# Antibody mutations against a bacterial plasmid stabilization system protein

The target is a bacterial plasmid stabilization system protein: MHVKWLRTALKNLDDELEYIAREDHELAVKIYAHIQDAVDNLKQFPDSSRPGRIFGTRELVISRYNYLIPYRVREDVVEILRVFHTSRKQPIKW

The starting antibody Fv, numbered sequentially along each chain: VH: QVQLQESGPGLVKPSETLSLTCTVSGFSLSDHSLHWVRQAPGKGLEWLGVILYNGITAYNTPFTSRLTISVDTSKNQFSLKLSSVTAADTAVYYCARRFLAALDHWGQGTLVTVSS VL: EIVLTQSPDFQSVTPKEKVTITCRASQSVGDYLHWYQQKPDQSPKLLIKHASELESGIPSRFSGSGSGTDFTLTINSLEAEDAATYYCQQSESAYNTFGQGTKLEIK

Structure prediction before any mutation:
């Protein structure tokens, strides 16, 4: 089981980390670490997250830092689709 | 597979800048942070700092004024610069990658001696 | 700053005996506590991650336990090749820290 970050998910992560780092580099490093650890755990437990709002997806919830990470499983790959902060309005389509 | 290798001059004069490179292969830089750790002869491990793929860093507090860590993703290279060195900065310097919270792969280390 | 204090600093041990090393954190690190083995003139080697998860390729005589502030590394049947220095490390903070190390020697 492999993890693949789609280009849009990497952009979401990069934008979020840069936003946080404007004020707090330490927090950006911690959030990056927590997100990556949670995503890597999907390799072992790909079906443990709740069903997503879009058919065929699941949503990894990171309550500590208020993130929601939609993903889907294709064959032996966990595809990371987006990174959303739960305090922000989520797109209807993604 | 996963490889990390430190390189740089083995001898640096006091008050000058220590400069090291860590060259990596076998993994995606966007999936792992890169850490620098040093070990003075006969002493324990001392964490220096971390860098993310996009250049965001965090430094151990005693080093915040002297340490610069950078990344060049096009070359799969990380750099460490430590300014105003003294004999206390003599150590073996390691780079290591983070995976699932731990430092799972380490370079072989490079000894840097600061000689007055 | 999270300080990790290992005990003991040094221990001389007999092969086949059980060895216990402790690591105490100055504040809770949850299970973000990892153990490393370092032999002379070698890089550190990851043994245990997340307090108790054995790293791939590490012999099953090694085990870890604990959470929060008190952690233990156990070697259930010491072998001569286990003579090394052992470090705990926390990664709960963005600023990682290592314990001072525990050196094991064979009697």
């Amino acid at each position: 089981m492999h993890v693949k970050w789609l280009r849009t998910a990497l952009k979401n992560l990069d934008d979020e980390l840069e936003y946080i780092a404007r004020e707090d580099h330490e927090l950006a490093v911690k959030i990056y670490a927590h997100i990556q650890d949670a995503v890597d755990n999907l390799k072992q437990f790909p079906d443990s997250s709740r069903p997503g709002r879009i058919f065929g997806t699941r949503e990894l919830v990171i309550s500590r830092y208020n993130y929601l990470i939609p993903y889907r499983v294709r064959e032996d790959v966990v595809e990371i689709l987006r990174v959303f902060h739960t305090s922000r309005k989520q797109p209807i389509k993604w | 597979q996963v490889q990390l290798q430190e390189s740089g001059p083995g001898l640096v004069k006091p008050s000058e800048t220590l400069s090291l490179t860590c060259t990596v292969s076998g993994f995606s830089l966007s999936d792992h942070s890169l850490h620098w750790v040093r070990q003075a002869p006969g002493k324990g491990l001392e964490w220096l700092g971390v860098i993310l793929y996009n250049g965001i860093t965090a430094y151990n507090t005693p080093f915040t004024s002297r340490l610069t860590i950078s990344v060049d993703t096009s070359k799969n290279q990380f750099s460490l610069k430590l300014s105003s060195v003294t004999a206390a900065d003599t150590a073996v310097y390691y780079c290591a990658r983070r995976f699932l919270a731990a430092l799972d792969h380490w370079g072989q280390g490079t000894l840097v001696t600061v000689s007055s | 700053e999270i300080v990790l204090t290992q005990s003991p600093d040094f221990q001389s041990v007999t092969p086949k005996e059980k060895v216990t090393i402790t690591c105490r954190a100055s504040q809770s690190v949850g299970d973000y506590l990892h153990w490393y083995q370092q032999k002379p003139d070698q890089s550190p080697k990851l043994l245990i991650k997340h307090a108790s998860e054995l790293e791939s390729g590490i012999p099953s005589r090694f085990s870890g336990s604990g959470s929060g502030t008190d952690f233990t590394l156990t070697i259930n049947s010491l072998e001569a090749e286990d003579a090394a220095t052992y470090y705990c490390q926390q990664s709960e903070s963005a600023y990682n820290t290592f314990g001072q190390g525990t050196k094991l020697e064979i009697k």

All structures and binding outcomes here are computed predictions, not experimental measurements.

## Heavy-chain I56Q and light-chain A94D

Heavy-chain I56 rests against target L17, A21, H25 and A28, and light-chain A94 against target E26 and V29. What happens when both turn polar?

Predicted binding is greatly reduced, and no reliable pose emerges. These largely nonpolar patches probably disfavor polar partners, though neither mutation is tested alone.

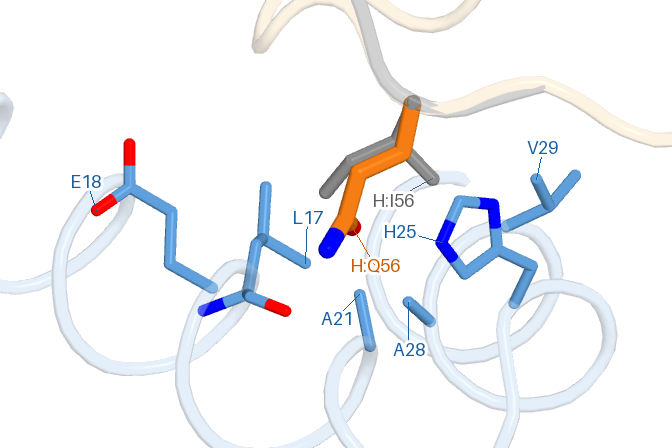
Heavy-chain I56Q overlaid on the parent pose, with the old side chain gray, the new orange, and target L17, A21, H25 and A28 blue. Throughout, dashed lines are the polar contacts of just the one model drawn; the text follows the consensus of the predictions, so the two can differ.

## Heavy-chain R98N and light-chain Y95D

Heavy-chain R98 touches target A33 and forms a salt bridge with D37, while light-chain Y95 lies against target E26. Can asparagine and aspartate substitute?

The design ranks far lower, with no dependable placement. Losing the salt bridge and bringing an acid toward target E26 may both hurt.

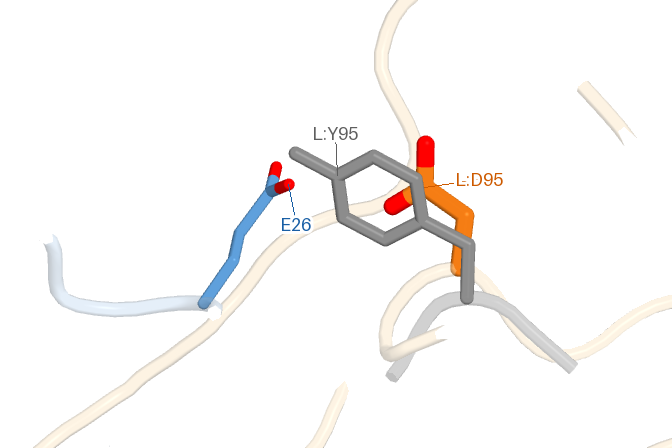
Light-chain Y95D beside target E26.

## Heavy-chain N54V

How does valine fare in place of heavy-chain N54, which hydrogen-bonds to target D14?

The modelled interface deteriorates sharply. Valine touches target D14 but cannot hydrogen-bond to it, a likely cause. Contacts also shift elsewhere, with heavy-chain T57 losing its backbone bond to target H25.

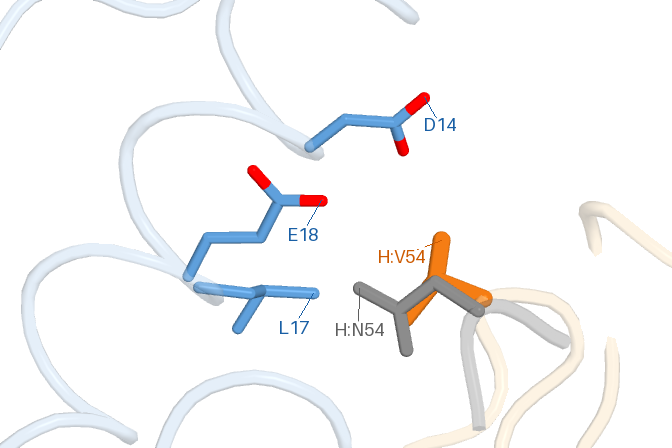
Heavy-chain N54V near target D14, L17 and E18.

## Heavy-chain S30D and Y53G, light-chain Y95F

The heavy-chain S30 backbone hydrogen-bonds to target Y32 and Q36, heavy-chain Y53 covers target L17 and Y32, and light-chain Y95 meets target E26. What does changing all three do?

This design comes out far behind in the prediction. Light-chain F95 keeps its contact, but heavy-chain D30 and G53 only graze the target, suggesting that the heavy-chain losses matter more.

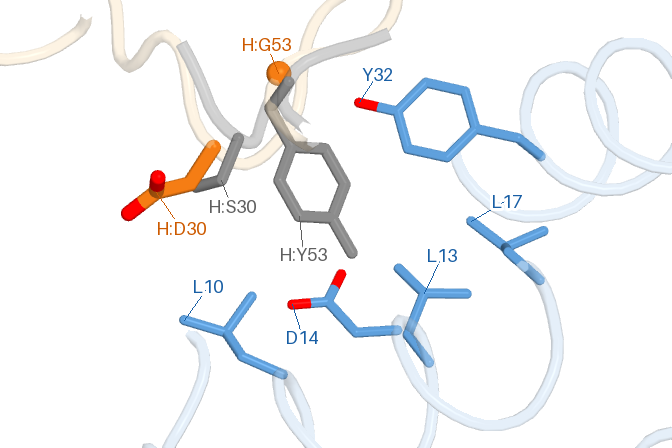
Heavy-chain Y53G and S30D near target L10, L17 and Y32.

## Heavy-chain F99Y

Heavy-chain F99 sits against target D40. What does adding a hydroxyl do?

Predicted binding is improved, and F99Y enters the parent sequence. Tyrosine keeps the same contact. Its more polar ring may suit the charged surroundings, although no new bond explains the gain.

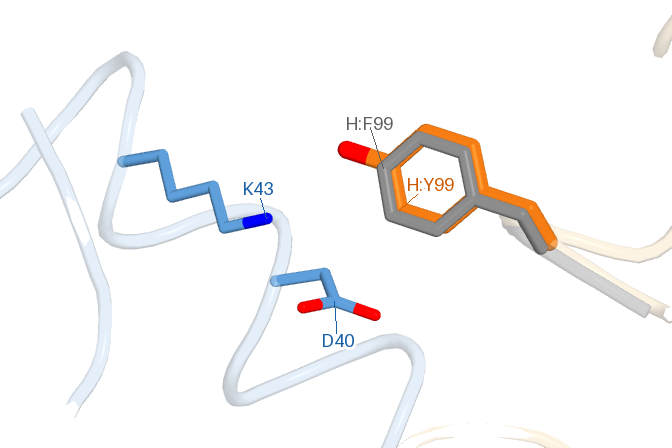
Heavy-chain F99Y beside target D40 and K43.

## Heavy-chain S33T and Y99E

Heavy-chain S33 grazes target Y32, and heavy-chain Y99 meets target D40. How do threonine and glutamate compare?

They make a much poorer predicted binder. Threonine fits closer to target Y32, but glutamate places a negative charge beside D40, probably causing repulsion.

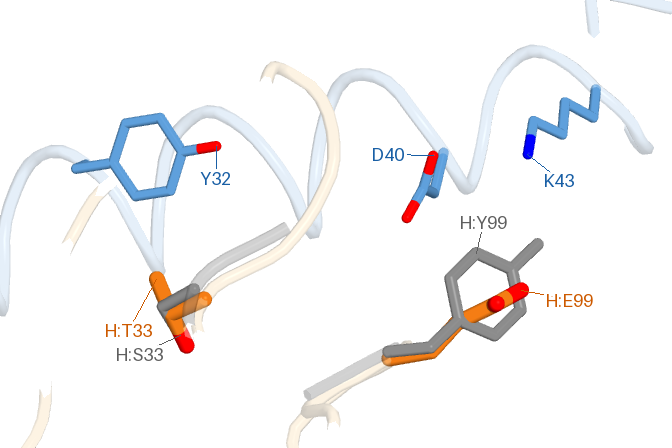
Heavy-chain Y99E and S33T with target Y32, D40 and K43.

## Heavy-chain S30T and L52I

Heavy-chain S30 bonds through its backbone to target Y32 and Q36, and heavy-chain L52 contacts target V29 and Y32. What if both side chains branch near the backbone?

The design ranks higher, and both mutations carry forward. Threonine keeps the bonds and reaches target L10, while isoleucine retains only target Y32. The added packing may help, but credit cannot be divided.

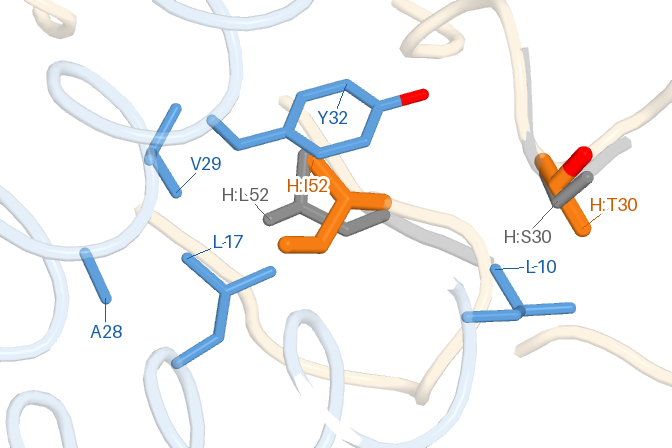
Heavy-chain S30T and L52I with target L10, V29 and Y32.

## Heavy-chain Y53M

Heavy-chain Y53 now lies across target L13, D14, L17 and Y32, hydrogen-bonding to the D14 backbone. Can methionine stand in?

Predicted binding is sharply reduced. Methionine touches the same residues without the bond, so the ring, its hydroxyl or both appear important.

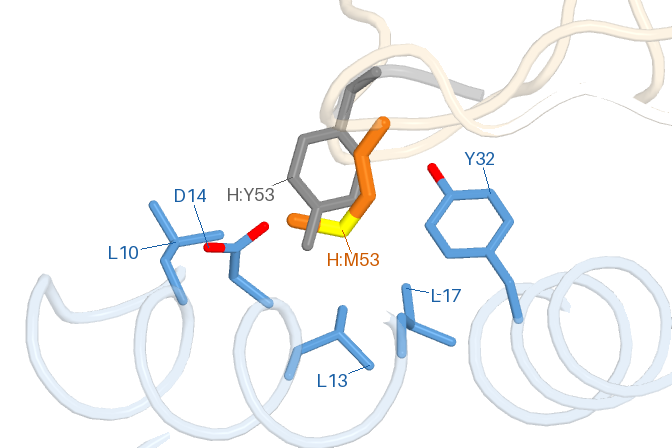
Heavy-chain Y53M among target L13, D14, L17 and Y32.

## Heavy-chain T30S and S33V, light-chain G30D

Heavy-chain T30 engages target L10, Y32 and Q36, heavy-chain S33 brushes target Y32, and light-chain G30 has no stable contact. What follows from replacing them?

The modelled interface deteriorates greatly. Valine meets target Y32 and A33, and aspartate finds no partner. Serine loses threonine's packing and backbone bonds, which may contribute.

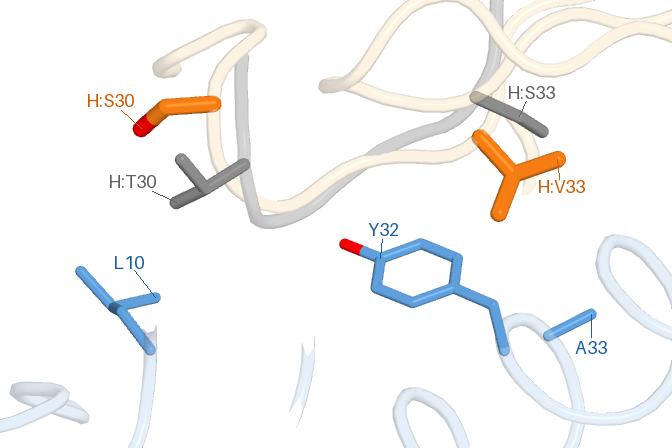
Heavy-chain T30S and S33V near target L10, Y32 and A33.

## Heavy-chain S33T

Heavy-chain S33 scarcely reaches target Y32. What does threonine do alone?

It ranks lower despite closer packing against target Y32, which the contacts do not explain. The drop is milder than with heavy-chain Y99E included, suggesting that glutamate carries its own cost.

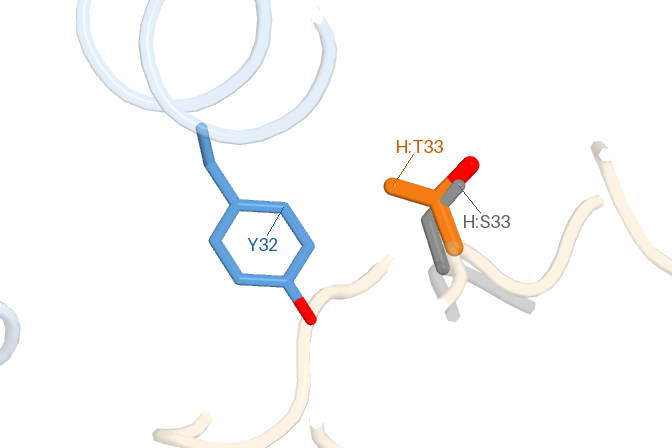
Heavy-chain S33T beside target Y32.

## Heavy-chain D31E and light-chain S93F

Heavy-chain D31 skims target W5, Y32 and Q36, while light-chain S93 has no lasting partner. Do larger residues matter here?

Predicted binding is essentially unchanged, so the parent sequence stays. Glutamate reaches target W5 but approaches the like-charged D40, effects that may cancel. Phenylalanine merely brushes target K30.

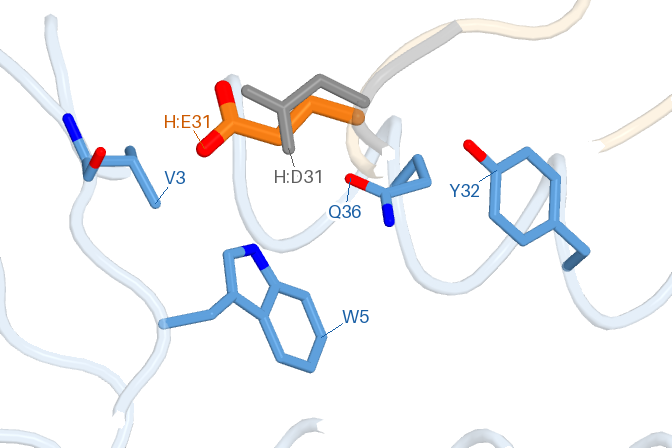
Heavy-chain D31E near target W5, Y32 and Q36.

## Light-chain S93K

What happens when lysine replaces the unengaged light-chain S93?

The design ranks about level and is not kept. Lysine sits near the positive target K30, perhaps with enough freedom to limit repulsion.

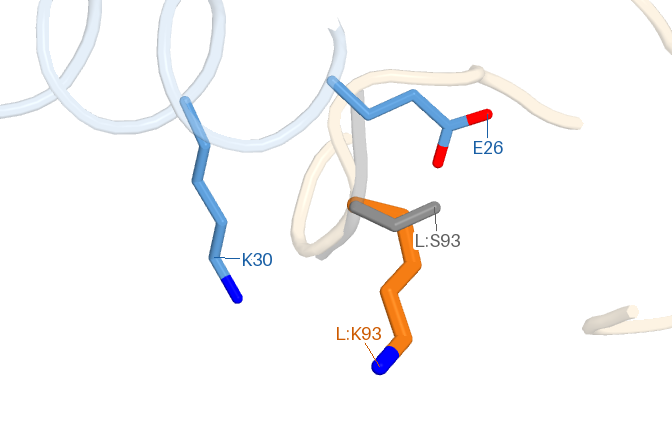
Light-chain S93K near target E26 and K30.

## Heavy-chain I52Q

Heavy-chain I52 leans on target Y32. Can glutamine take its place?

The result is a far poorer predicted binder in a different pose. Glutamine hydrogen-bonds to target N41 and touches F45 and S48, suggesting that the original arrangement depends on a nonpolar residue here.

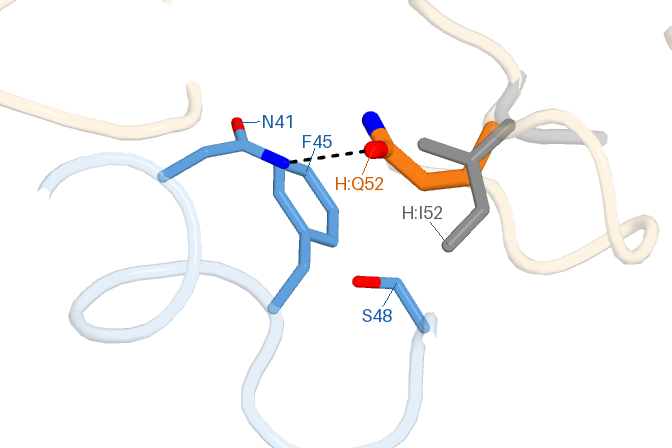
Heavy-chain I52Q near target N41, F45 and S48, with the parent overlaid on the new pose.

## Heavy-chain Y99V

Heavy-chain Y99 rests its ring against target D40. How does valine compare?

It comes out behind in the prediction. Valine hardly contacts target D40, probably because it is too short.

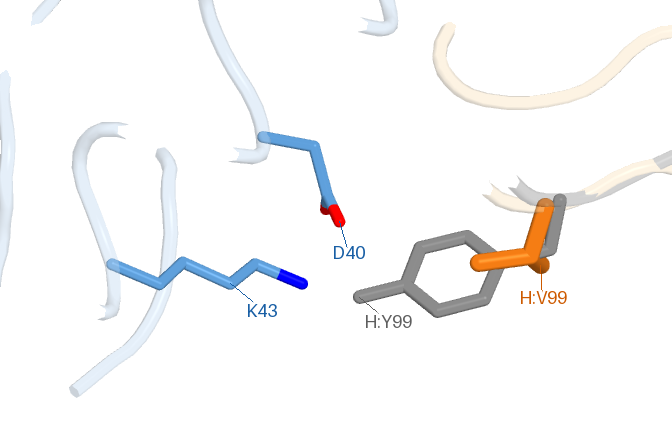
Heavy-chain Y99V beside target D40 and K43.

## Heavy-chain L29V and S33L, light-chain Y95L

Heavy-chain L29 and S33 graze target Y32, and light-chain Y95 now only skims target E26. What comes of changing these marginal contacts?

The modelled interface improves, and all three mutations join the parent sequence. Heavy-chain L33 packs against target Y32 and A33, light-chain L95 meets target E26, and heavy-chain V29 has no stable contact. Heavy-chain T30 loses its packing and backbone bonds, while heavy-chain D31 gains a backbone bond to target Q36. The leucines may fill space better, but no mutation is isolated.

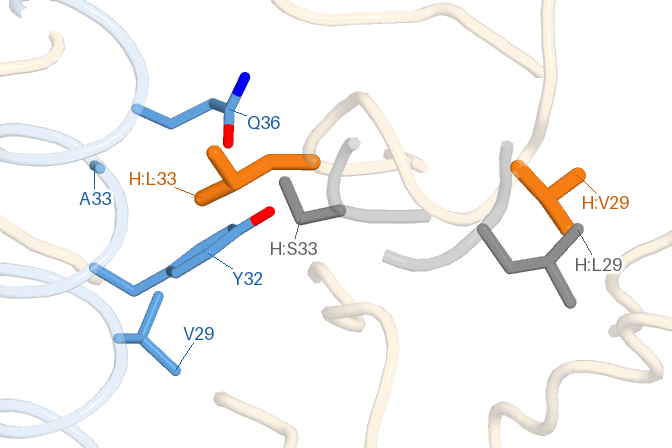
Heavy-chain S33L and L29V near target Y32, A33 and Q36.

## Heavy-chain D31W and Y53L, light-chain Y32K

Heavy-chain D31 bonds to target Q36, and heavy-chain Y53 to target D14 amid L13, L17 and Y32. Light-chain Y32 brushes target H34 and D37. How do their replacements fare?

Predicted binding is reduced. Tryptophan keeps the backbone bond and adds contacts with target L10 and Y32, while lysine finds no partner. Leucine preserves the packing but loses the bond to target D14, a plausible cost.

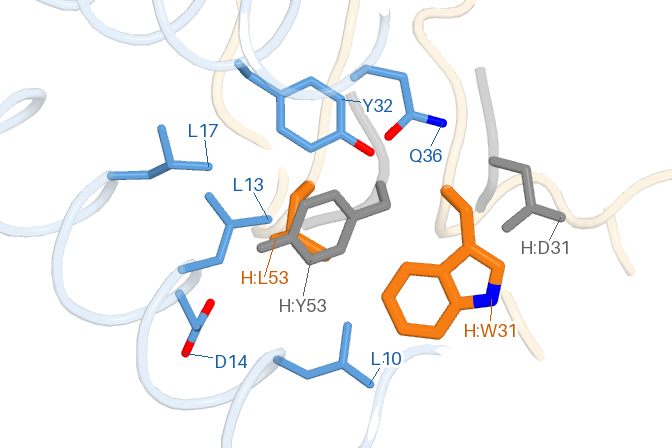
Heavy-chain Y53L and D31W with target L10, D14, Y32 and Q36.

## Heavy-chain D31H and Y99R

The heavy-chain D31 backbone bonds to target Q36, and heavy-chain Y99 contacts target D40. What do histidine and arginine bring?

The design ranks lower, even though arginine forms a salt bridge with target D40. Histidine makes only glancing contacts. Losing the backbone bond or the tyrosine ring may outweigh the new charge pair.

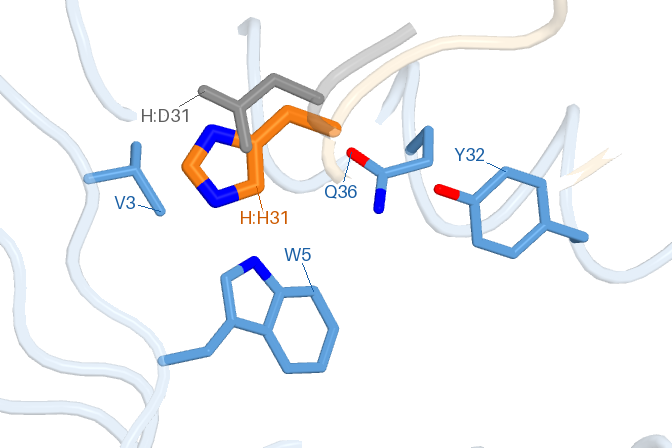
Heavy-chain D31H near target V3, W5, Y32 and Q36.

## Heavy-chain Y53L

Heavy-chain Y53 covers target L13, L17 and Y32 and bonds to D14. What does leucine do alone?

It comes out behind in the prediction. Leucine keeps the nonpolar contacts but loses target D14, which heavy-chain N54 now bonds. As with methionine, nonpolar packing seems insufficient to replace tyrosine.

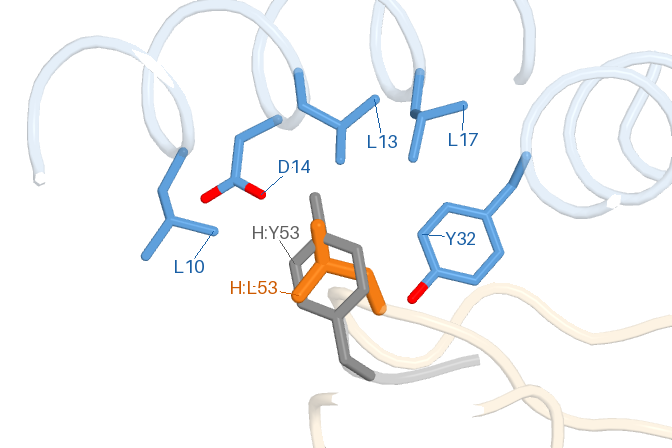
Heavy-chain Y53L among target L13, D14, L17 and Y32.

## What the target wants from a binder

The best design carries heavy-chain L29V, S30T, S33L, L52I and F99Y with light-chain Y95L. It is a far better predicted binder than the start, with a confidently modelled interface.

Its sequence: VH: QVQLQESGPGLVKPSETLSLTCTVSGFSVTDHLLHWVRQAPGKGLEWLGVIIYNGITAYNTPFTSRLTISVDTSKNQFSLKLSSVTAADTAVYYCARRYLAALDHWGQGTLVTVSS VL: EIVLTQSPDFQSVTPKEKVTITCRASQSVGDYLHWYQQKPDQSPKLLIKHASELESGIPSRFSGSGSGTDFTLTINSLEAEDAATYYCQQSESALNTFGQGTKLEIK

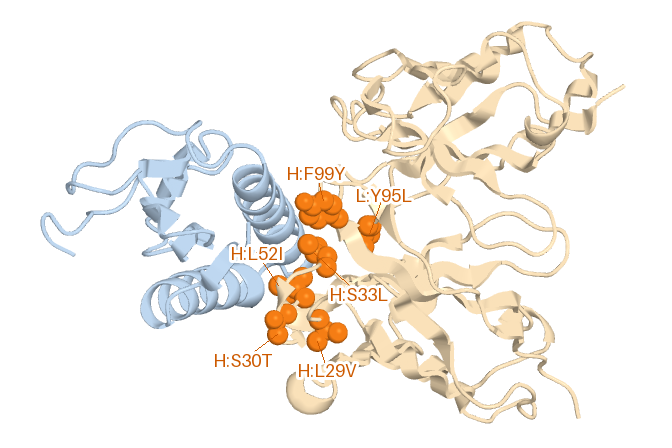
The final complex, with the target pale blue, the binder pale orange and mutated side chains as orange spheres.

The predictions favor nonpolar packing along the target's helices: heavy-chain L33 and I52 on target Y32, heavy-chain I56 on target L17, A21, H25 and A28, and light-chain A94 and L95 around target E26. Much of this support comes from combined mutations.

At the acidic sites, they favor tyrosine at heavy-chain 53 to pack and hydrogen-bond to target D14, and tyrosine at heavy-chain 99 against target D40. They also favor keeping heavy-chain N54 near target D14 and heavy-chain R98 paired with target D37. The heavy-chain A101 backbone bonds to that same aspartate, and light-chain E92 forms salt bridges with target K30 and R64.

The modelled results argue against glutamine at heavy-chain 52 or 56, threonine at heavy-chain 33, valine at heavy-chain 54, nonaromatic replacements for either tyrosine, and acids facing target E26 or D40. An added contact, even a salt bridge, does not guarantee better predicted binding.